# Side-chain swaps in a nanobody against sigma-70 region 2

The target was sigma-70 region 2 from Micromonosporaceae.

Target sequence: MRADAEREYVEYARAGVPRLQRLAYTLCGDAHRASDLVQNTLVKLYTRWHRIRTVEHLDAYVRKMLLRQFLIEQRNPCARIRLSREVSNGG

Starting nanobody, numbered sequentially like the target: EVQLVESGGGLVQPGGSLRLSCAASGSISHFYLMAWYRQAPGKGRELVAGIILDGGTRYADSVKGRFTISRDNAKNTLYLQMNSLRPEDTAVYYCAFVNPERGSDDELVYWGQGTLVTVSS

Predicted complex (target, then binder):
């Protein structure tokens, strides 16, 4: 990742953490789980920053990442494989 | 502002079934996460089931195989079908809807007032 893109990520993440933490806490009901959820979301955001930094409504996109991560983590981290099995052929 | 009203709670015997409804005062098509939580006396609120807009679902281990979350956008309603009910399912059940497109923290998450489910002989 280029140095200027990395600076943008750091500024975005630093500014956004308090709001993401509040949303995560509302969903999890537990500060430890909320912090883990935010951390995992920010790791994914970092690895995809080059694509995500220019999306429309960036804050909403990042919140959606957090919401998806929340459902993945509610049961068991290793249970991710079953997430999309409800897709129907009869559309 | 959207208002959420839960219904369908009541007293039921172990092994019975109930269907909870969460009716929204407006369209639900833009809520990305819609979920059922429950809170038993003296305990914290816990996630029961969640559904995301693209159809992914998740269930707490304690209810998996017995409960089904679904939604009906035409009726602006979220459902929880609860089968094989146990005394441990006794709680106040709340729906929660999340709109990640809102800029204000106060408008990201909406909660209903709750509906009581009692599972007892």
């Amino acid at each position: 990742m280029r140095a200027d893109a990395e600076r943008e990520y750091v500024e975005y993440a630093r500014a956004g953490v308090p709001r993401l933490q509040r949303l995560a806490y509302t969903l999890c009901g537990d500060a430890h789980r909320a912090s883990d959820l935010v951390q995992n979301t920010l790791v994914k955001l970092y690895t995809r920053w080059h694509r995500i930094r220019t999306v429309e409504h960036l804050d909403a996109y990042v919140r959606k990442m957090l919401l998806r991560q929340f459902l993945i983590e509610q049961r068991n981290p290793c249970a991710r494989i079953r997430l999309s099995r409800e897709v129907s052929n009869g559309g | 502002e959207v208002q959420l009203v839960e219904s369908g709670g009541g007293l039921v015997q172990p092994g019975g079934s109930l269907r909870l409804s969460c009716a929204a005062s407006g369209s639900i098509s833009h809520f990305y996460l819609m979920a059922w939580y429950r809170q038993a006396p003296g305990k914290g609120r816990e996630l029961v089931a969640g559904i995301i807009l693209d159809g992914g679902t998740r269930y707490a281990d304690s209810v998996k195989g017995r409960f089904t979350i679904s939604r009906d956008n035409a009726k602006n309603t979220l459902y929880l079908q609860m089968n094989s009910l146990r005394p441990e399912d006794t709680a106040v059940y709340y729906c929660a809807f999340v709109n990640p497109e809102r800029g204000s923290d106060d408008e990201l998450v909406y909660w209903g007032q709750g509906t009581l489910v009692t599972v007892s002989s």

However plausible they look, the structures and binding effects that follow were all computed, and none was measured.

## p.Ile52Leu/p.Glu101Tyr

We began with swaps in two binding loops. Ile52, in CDR2, rested against the target's Leu71, while Glu101, in CDR3, touched its Ala60 and formed a salt bridge with its Lys64. Incorporating p.Ile52Leu/p.Glu101Tyr was predicted to boost affinity, so this mutant became the parent, the design to beat.

Leu52 reached the target's Arg68 as well as Leu71, and Tyr101 stayed against Ala60 while hydrogen-bonding to Lys64. Elsewhere, the binder's Pro100 lost touch with Leu67, and its Asp105 lost a salt bridge to Arg22. Better packing may have outweighed the lost charge pairs, though neither swap could claim the credit alone.

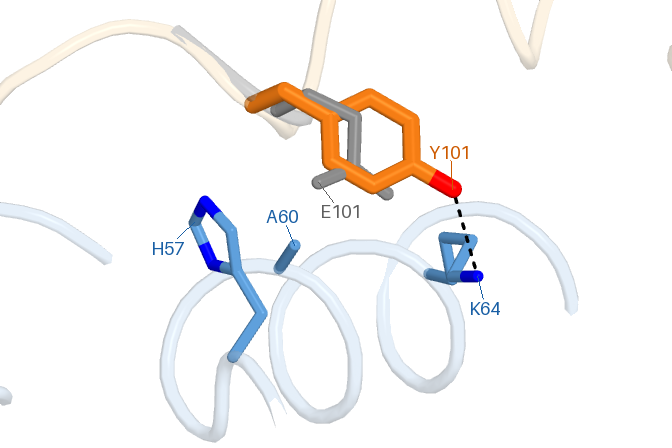
The p.Glu101Tyr swap beside target His57, Ala60 and Lys64, with the old side chain gray, the new one orange and target residues blue. Each close-up shows one of several predicted models, with close polar atoms joined by dashes; the discussion ignores those that don't recur across predictions.

## p.Pro100Gln/p.Asp105Gln

In CDR3, Pro100 lay against the target's Arg63 and Lys64, its backbone hydrogen-bonded to Arg63. Asp105 only grazed the target's Arg19. The p.Pro100Gln/p.Asp105Gln form was predicted to perform far worse than the parent.

No reliable bound arrangement emerged. Proline restricts the backbone, so losing it may have loosened the loop, but the second swap could also have contributed.

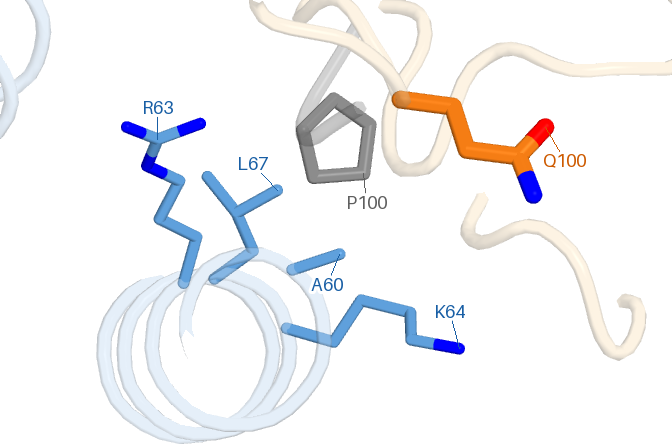
The p.Pro100Gln swap, laid onto the parent's pose, near target Ala60, Arg63, Lys64 and Leu67.

## p.Glu107Ser/p.Val109Ala

Further along CDR3, Glu107 had no lasting contact, and Val109 leaned on the target's Thr26. We changed the binder by p.Glu107Ser/p.Val109Ala, and what followed for predicted binding was impairment.

Ser107 was equally uninvolved, while Ala109 hardly reached Thr26. Removing valine's two methyl groups plausibly left a gap, although that swap was not tested alone.

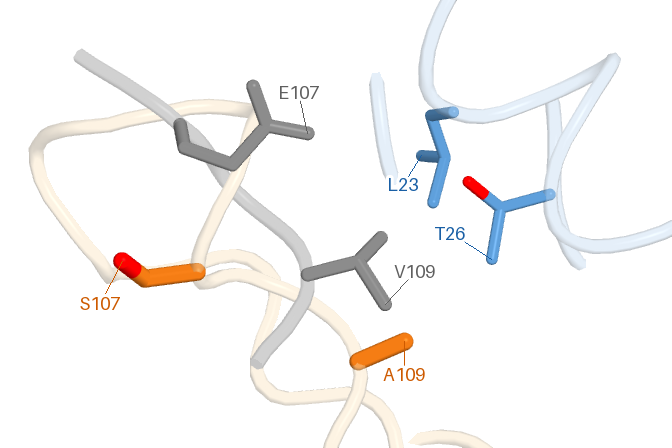
The p.Glu107Ser and p.Val109Ala swaps with target Leu23 and Thr26.

## p.Tyr32Phe/p.Leu33Phe

Now to CDR1. Tyr32 lay across the target's Lys64, Leu67 and Arg68, with a hydrogen bond to Arg68, and Leu33 nestled against its Leu67, Phe70 and Leu71. Incorporating p.Tyr32Phe/p.Leu33Phe reduced the predicted affinity.

Phe32 kept its neighbors but, lacking a hydroxyl, lost the hydrogen bond. Phe33 added the target's Leu27, and the binder's Pro100 picked up Ala60. The missing bond, crowding by the larger ring at 33, or both could have outweighed those additions.

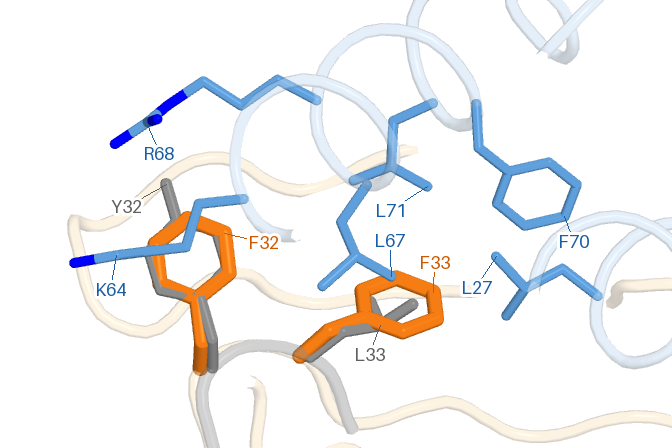
The p.Tyr32Phe and p.Leu33Phe swaps among target Leu27, Lys64, Leu67, Arg68, Phe70 and Leu71.

## p.His30Ser

His30, also in CDR1, made no steady contact with the target. The p.His30Ser form was predicted to perform on a par with the parent, which we kept.

Serine made no steady contact either, so this position probably contributed little to the interface.

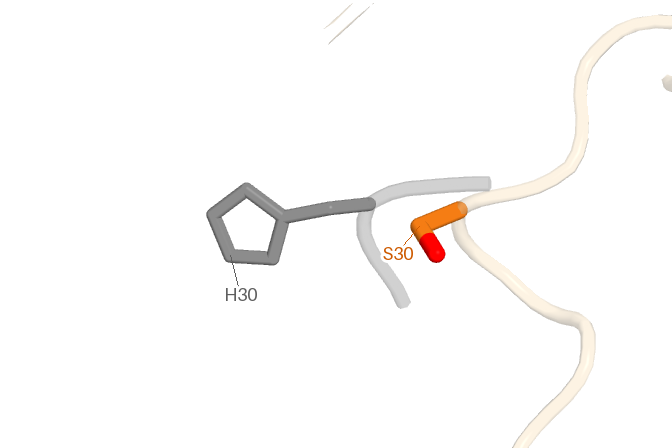
The p.His30Ser swap, with no target residue close enough to draw.

## p.Gly56Ser/p.Leu108Val

Gly56, in CDR2, just brushed the target's Leu71, while Leu108, in CDR3, sat against its Leu23 and Arg63. The binder received p.Gly56Ser/p.Leu108Val, and the predicted consequence was severely impaired binding.

The nanobody shifted on the target. Ser56 made no lasting contact, and Val108 kept both neighbors. The binder's Leu33 let go of Leu67, as Pro100 gained it and Tyr101 settled against Lys64. A shorter side chain at 108, or less backbone freedom at 56, may have unsettled the fit.

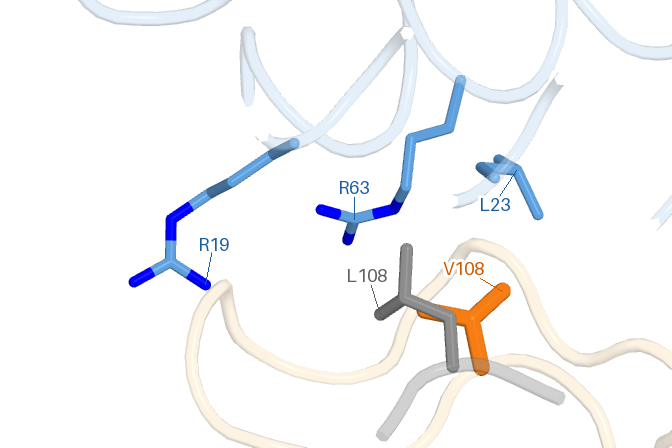
The p.Leu108Val swap with target Arg19, Leu23 and Arg63.

## p.Arg58Leu

Arg58, in CDR2, rested on the target's Leu71. Incorporating p.Arg58Leu was predicted to reduce affinity sharply.

Yet Leu58 touched the target's Gln74 and Arg75 as well as Leu71. The backbone of the binder's Thr57 gained a hydrogen bond to Arg75, and its Asp105 moved against Arg19. These added contacts did not explain the loss.

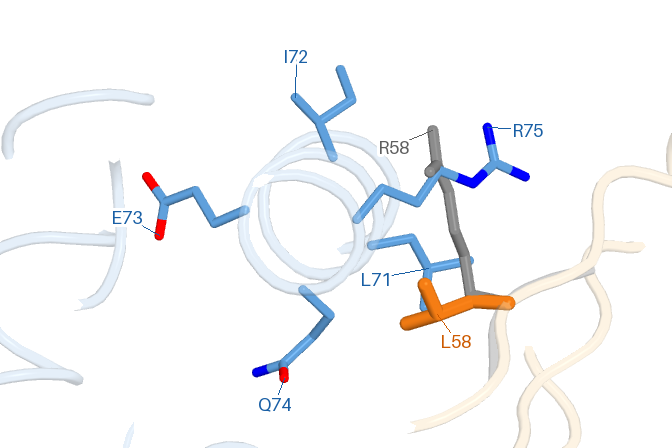
The p.Arg58Leu swap beside the target stretch from Leu71 to Arg75.

## p.Leu52Ile/p.Asp105Arg

The parent's Leu52 contacted the target's Arg68 and Leu71, and its Asp105 skimmed Arg19. Against the target, the p.Leu52Ile/p.Asp105Arg form performed worse than the parent in the prediction.

The restored isoleucine kept Leu71 but exchanged Arg68 for Leu67, and Arg105 found no steady partner. Leucine's shape may have fitted better, or the target's Arg19 and Arg22 may have repelled the new positive charge.

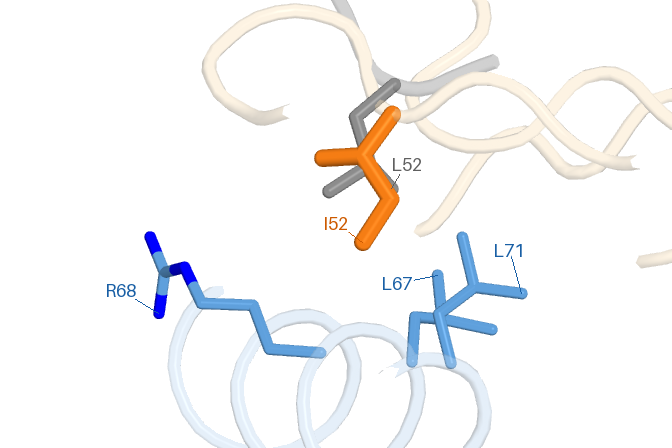
The p.Leu52Ile swap with target Leu67, Arg68 and Leu71.

## p.Gly103Glu

Gly103, in CDR3, hydrogen-bonded through its backbone to the target's Arg19. We changed the binder by p.Gly103Glu, with no net effect on predicted binding, and the parent stayed.

Glu103 preserved that bond, and the binder's Asp105 gained salt bridges to Arg19 and Arg22. Such pairs often earn little when exposed to water, which may be why they brought no advantage.

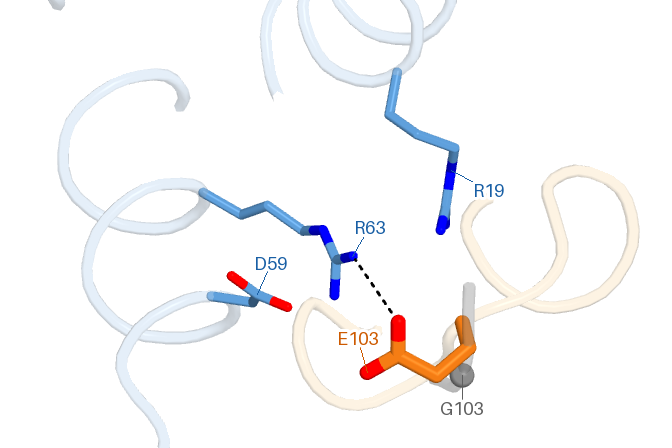
The p.Gly103Glu swap near target Arg19, Asp59 and Arg63.

## p.Gly50Phe

Gly50, in CDR2, made only glancing contact with the target's Leu71. Incorporating p.Gly50Phe caused a large drop in predicted affinity.

The mutant could not be placed on the target with confidence. Glycine has no side chain, and there was probably no room here for an aromatic ring.

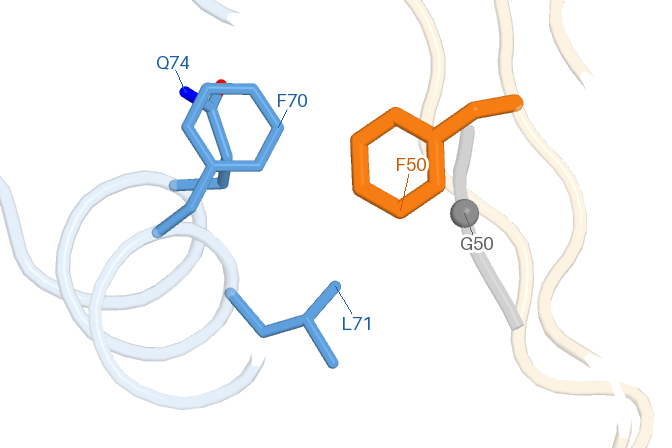
The p.Gly50Phe swap with target Phe70, Leu71 and Gln74.

## p.Arg58Ala

We returned to the binder's Arg58 and its contact with the target's Leu71. The p.Arg58Ala form was predicted to perform better than the parent, and it became the new parent.

Ala58 touched the target's Leu71, Gln74 and Arg75, and the backbone of neighboring Thr57 hydrogen-bonded to Arg75. Leucine had made those same contacts with the opposite result, so neither they nor the removal of a positive charge explained the gain. Perhaps only a small side chain allowed this close approach without strain.

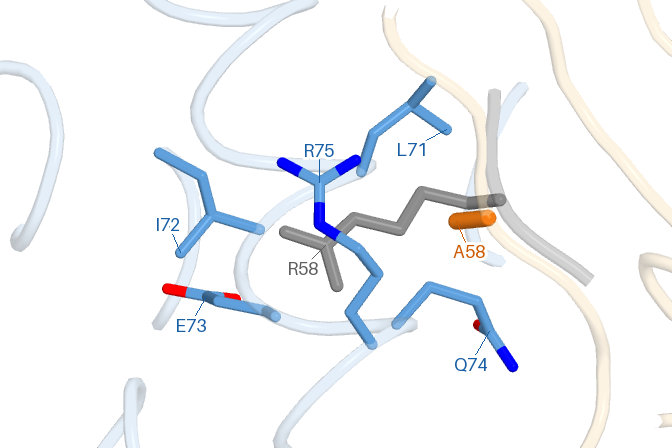
The p.Arg58Ala swap beside the target stretch from Leu71 to Arg75.

## p.Tyr101Asp

The binder's Tyr101 lay against the target's Ala60 and hydrogen-bonded to its Lys64. We introduced p.Tyr101Asp, and predicted binding was essentially unchanged, so tyrosine stayed.

Asp101 gave up Ala60 but formed a salt bridge with Lys64, while the binder's Pro100 regained Leu67. Apparently either kind of polar partner could satisfy the lysine, and the ring was dispensable.

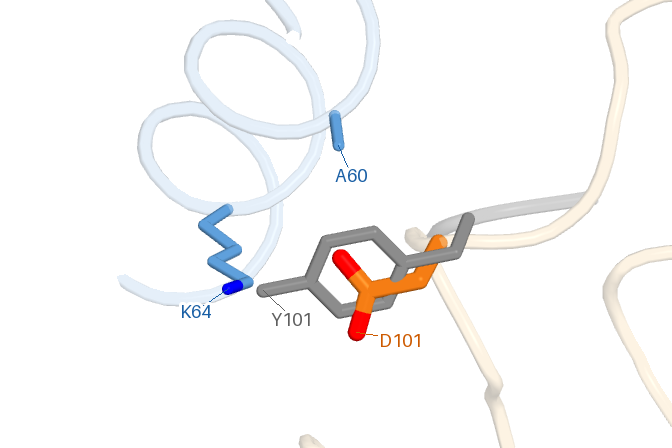
The p.Tyr101Asp swap with target Ala60 and Lys64.

## p.His30Ser/p.Leu53Asp

Neither His30 in CDR1 nor Leu53 in CDR2 had a steady hold on the target. Incorporating p.His30Ser/p.Leu53Asp was predicted to leave affinity about the same, and we kept the parent.

Ser30 again stayed clear, and Asp53 merely brushed the target's Arg68. The charges were complementary, but probably met too loosely to matter.

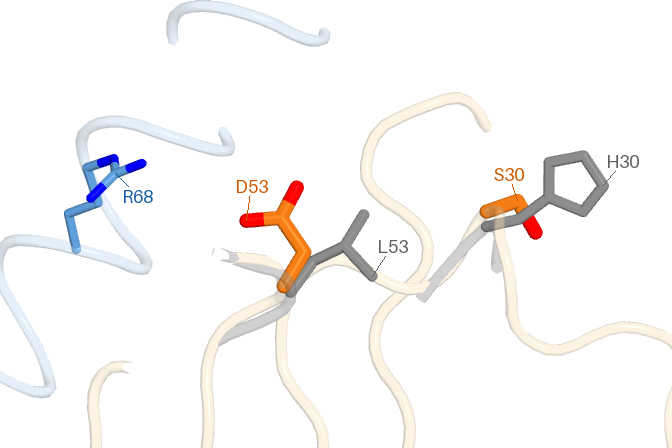
The p.His30Ser and p.Leu53Asp swaps with target Arg68.

## p.Leu108His

The binder's Leu108 sat against the target's Leu23 and Arg63. In the prediction, the p.Leu108His form performed far worse than the parent.

Histidine scarcely touched either residue. The binder's Tyr32 also lost its packing against Arg68, and Ala58 lost Gln74, although Asp54 gained a salt bridge to Arg68. Together with the earlier valine mutant, this suggested that the site needed both leucine's reach and its nonpolar surface.

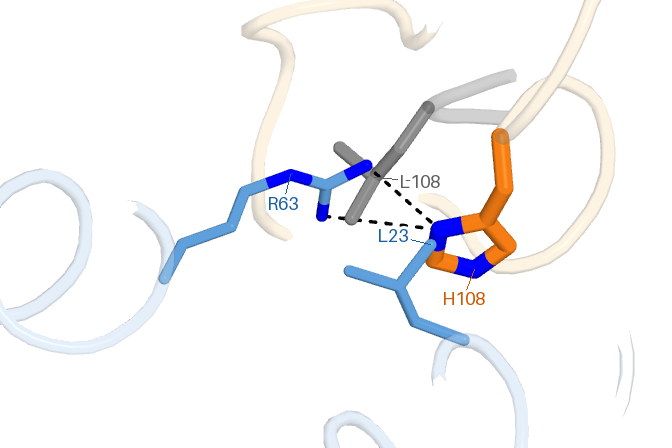
The p.Leu108His swap with target Leu23 and Arg63.

## p.Pro100Glu

The binder's Pro100 still lay against the target's Arg63 and Lys64, with its backbone bond to Arg63. We changed it by p.Pro100Glu, and what followed was a large impairment of predicted binding.

Despite its complementary charge, Glu100 only grazed Ala60 and Arg63. The binder's Tyr101 lost its hydrogen bond to Lys64, and Arg102 lost its backbone bond to Arg63. Asp54 gained a salt bridge to Arg68, but that did not compensate. Proline seemed to hold this whole stretch of loop in position.

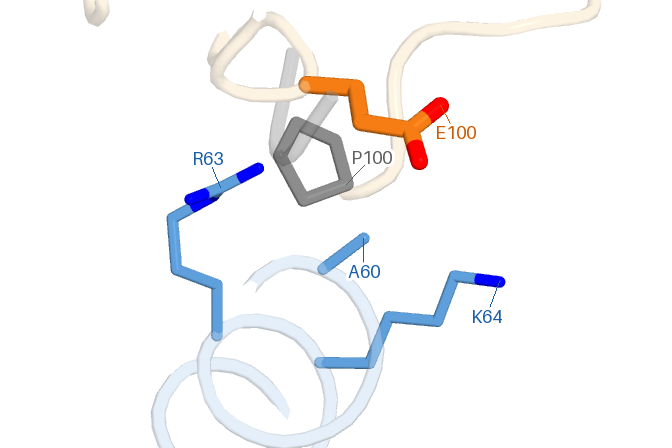
The p.Pro100Glu swap with target Ala60, Arg63 and Lys64.

## p.Leu33Tyr/p.Ala58Asp

The binder's Leu33 touched the target's Leu67, Phe70 and Leu71, and its Ala58 touched Leu71, Gln74 and Arg75. Incorporating p.Leu33Tyr/p.Ala58Asp was predicted to reduce affinity greatly.

Tyr33 gained Leu27 but lost Leu71, and Asp58 lost Arg75 despite their opposite charges. The binder's Pro100 and Tyr101 picked up Ala60 and His57, respectively. Both swaps added bulk and polarity beside a hydrophobic patch, so either could have been responsible.

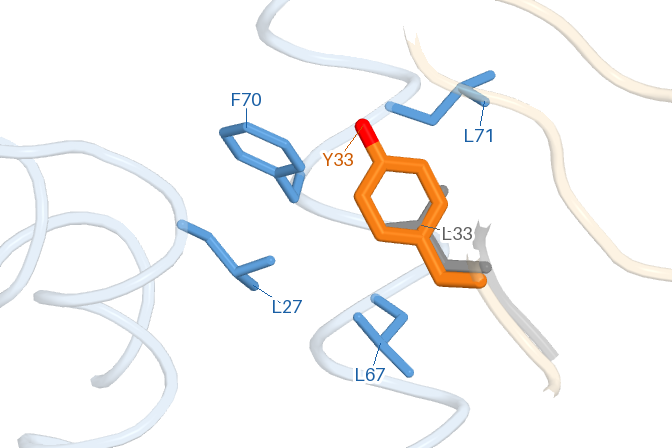
The p.Leu33Tyr swap among target Leu27, Leu67, Phe70 and Leu71.

## p.Pro100Arg

This swap replaced the binder's Pro100, seated against the target's Arg63 and Lys64. The p.Pro100Arg form was predicted to perform far worse than the parent.

No dependable complex emerged. Charge repulsion may have played a part, but the glutamate and glutamine mutants had also fared badly, pointing to loss of the proline ring as the common cause.

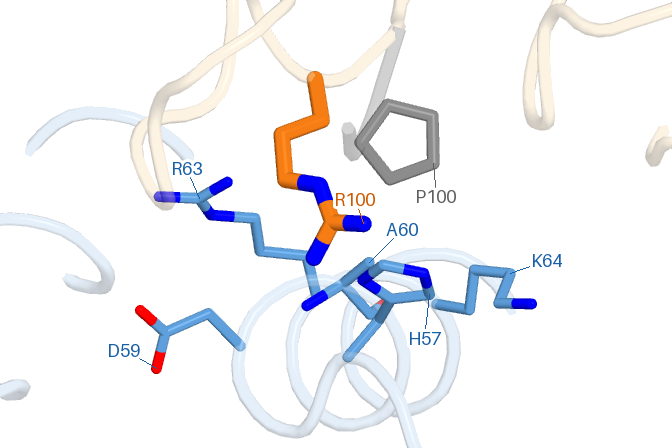
The p.Pro100Arg swap, laid onto the parent's pose, near target His57, Asp59, Ala60, Arg63 and Lys64.

## What the target wanted from a binder

The best design carried p.Ile52Leu/p.Arg58Ala/p.Glu101Tyr. It had a confidently modelled interface and was predicted to bind far better than the starting nanobody.

Final sequence: EVQLVESGGGLVQPGGSLRLSCAASGSISHFYLMAWYRQAPGKGRELVAGILLDGGTAYADSVKGRFTISRDNAKNTLYLQMNSLRPEDTAVYYCAFVNPYRGSDDELVYWGQGTLVTVSS

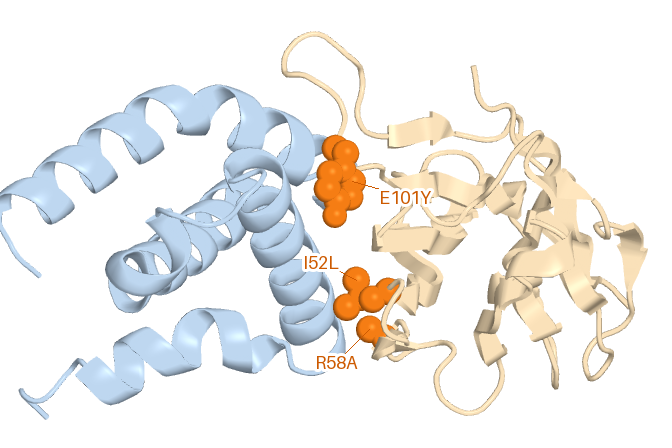
The final complex, with the target pale blue, the binder pale orange and side chains that differ from the start as orange spheres.

The predictions favored close-fitting nonpolar side chains on this helical surface. The binder's Leu33, Leu47, Leu52 and Val98 covered the target's patch of Leu67, Phe70 and Leu71, while Tyr32 both lay against Arg68 and hydrogen-bonded to it. On the target's other contacting helix, Val109 and Trp111 met Thr26, and Tyr37 bonded to the backbone of Leu27. Some of these preferences rested on paired swaps, and positions 37, 47, 98 and 111 were never varied.

The clearest predicted preferences were for proline at binder position 100, leucine at 108, little bulk at 50 and alanine at 58. Position 101 accepted tyrosine or aspartate as a partner for the target's Lys64, and positions 30, 53 and 103 tolerated the swaps tried.

The predictions argued against replacing Pro100, enlarging Gly50 or Ala58, and making Leu108 polar. Less directly, they discouraged aromatic rings at 33 and trimming Val109. Although the target's surface was rich in arginine, no mutant that added an acidic residue improved predicted binding, and shape appeared to count for more than extra charge.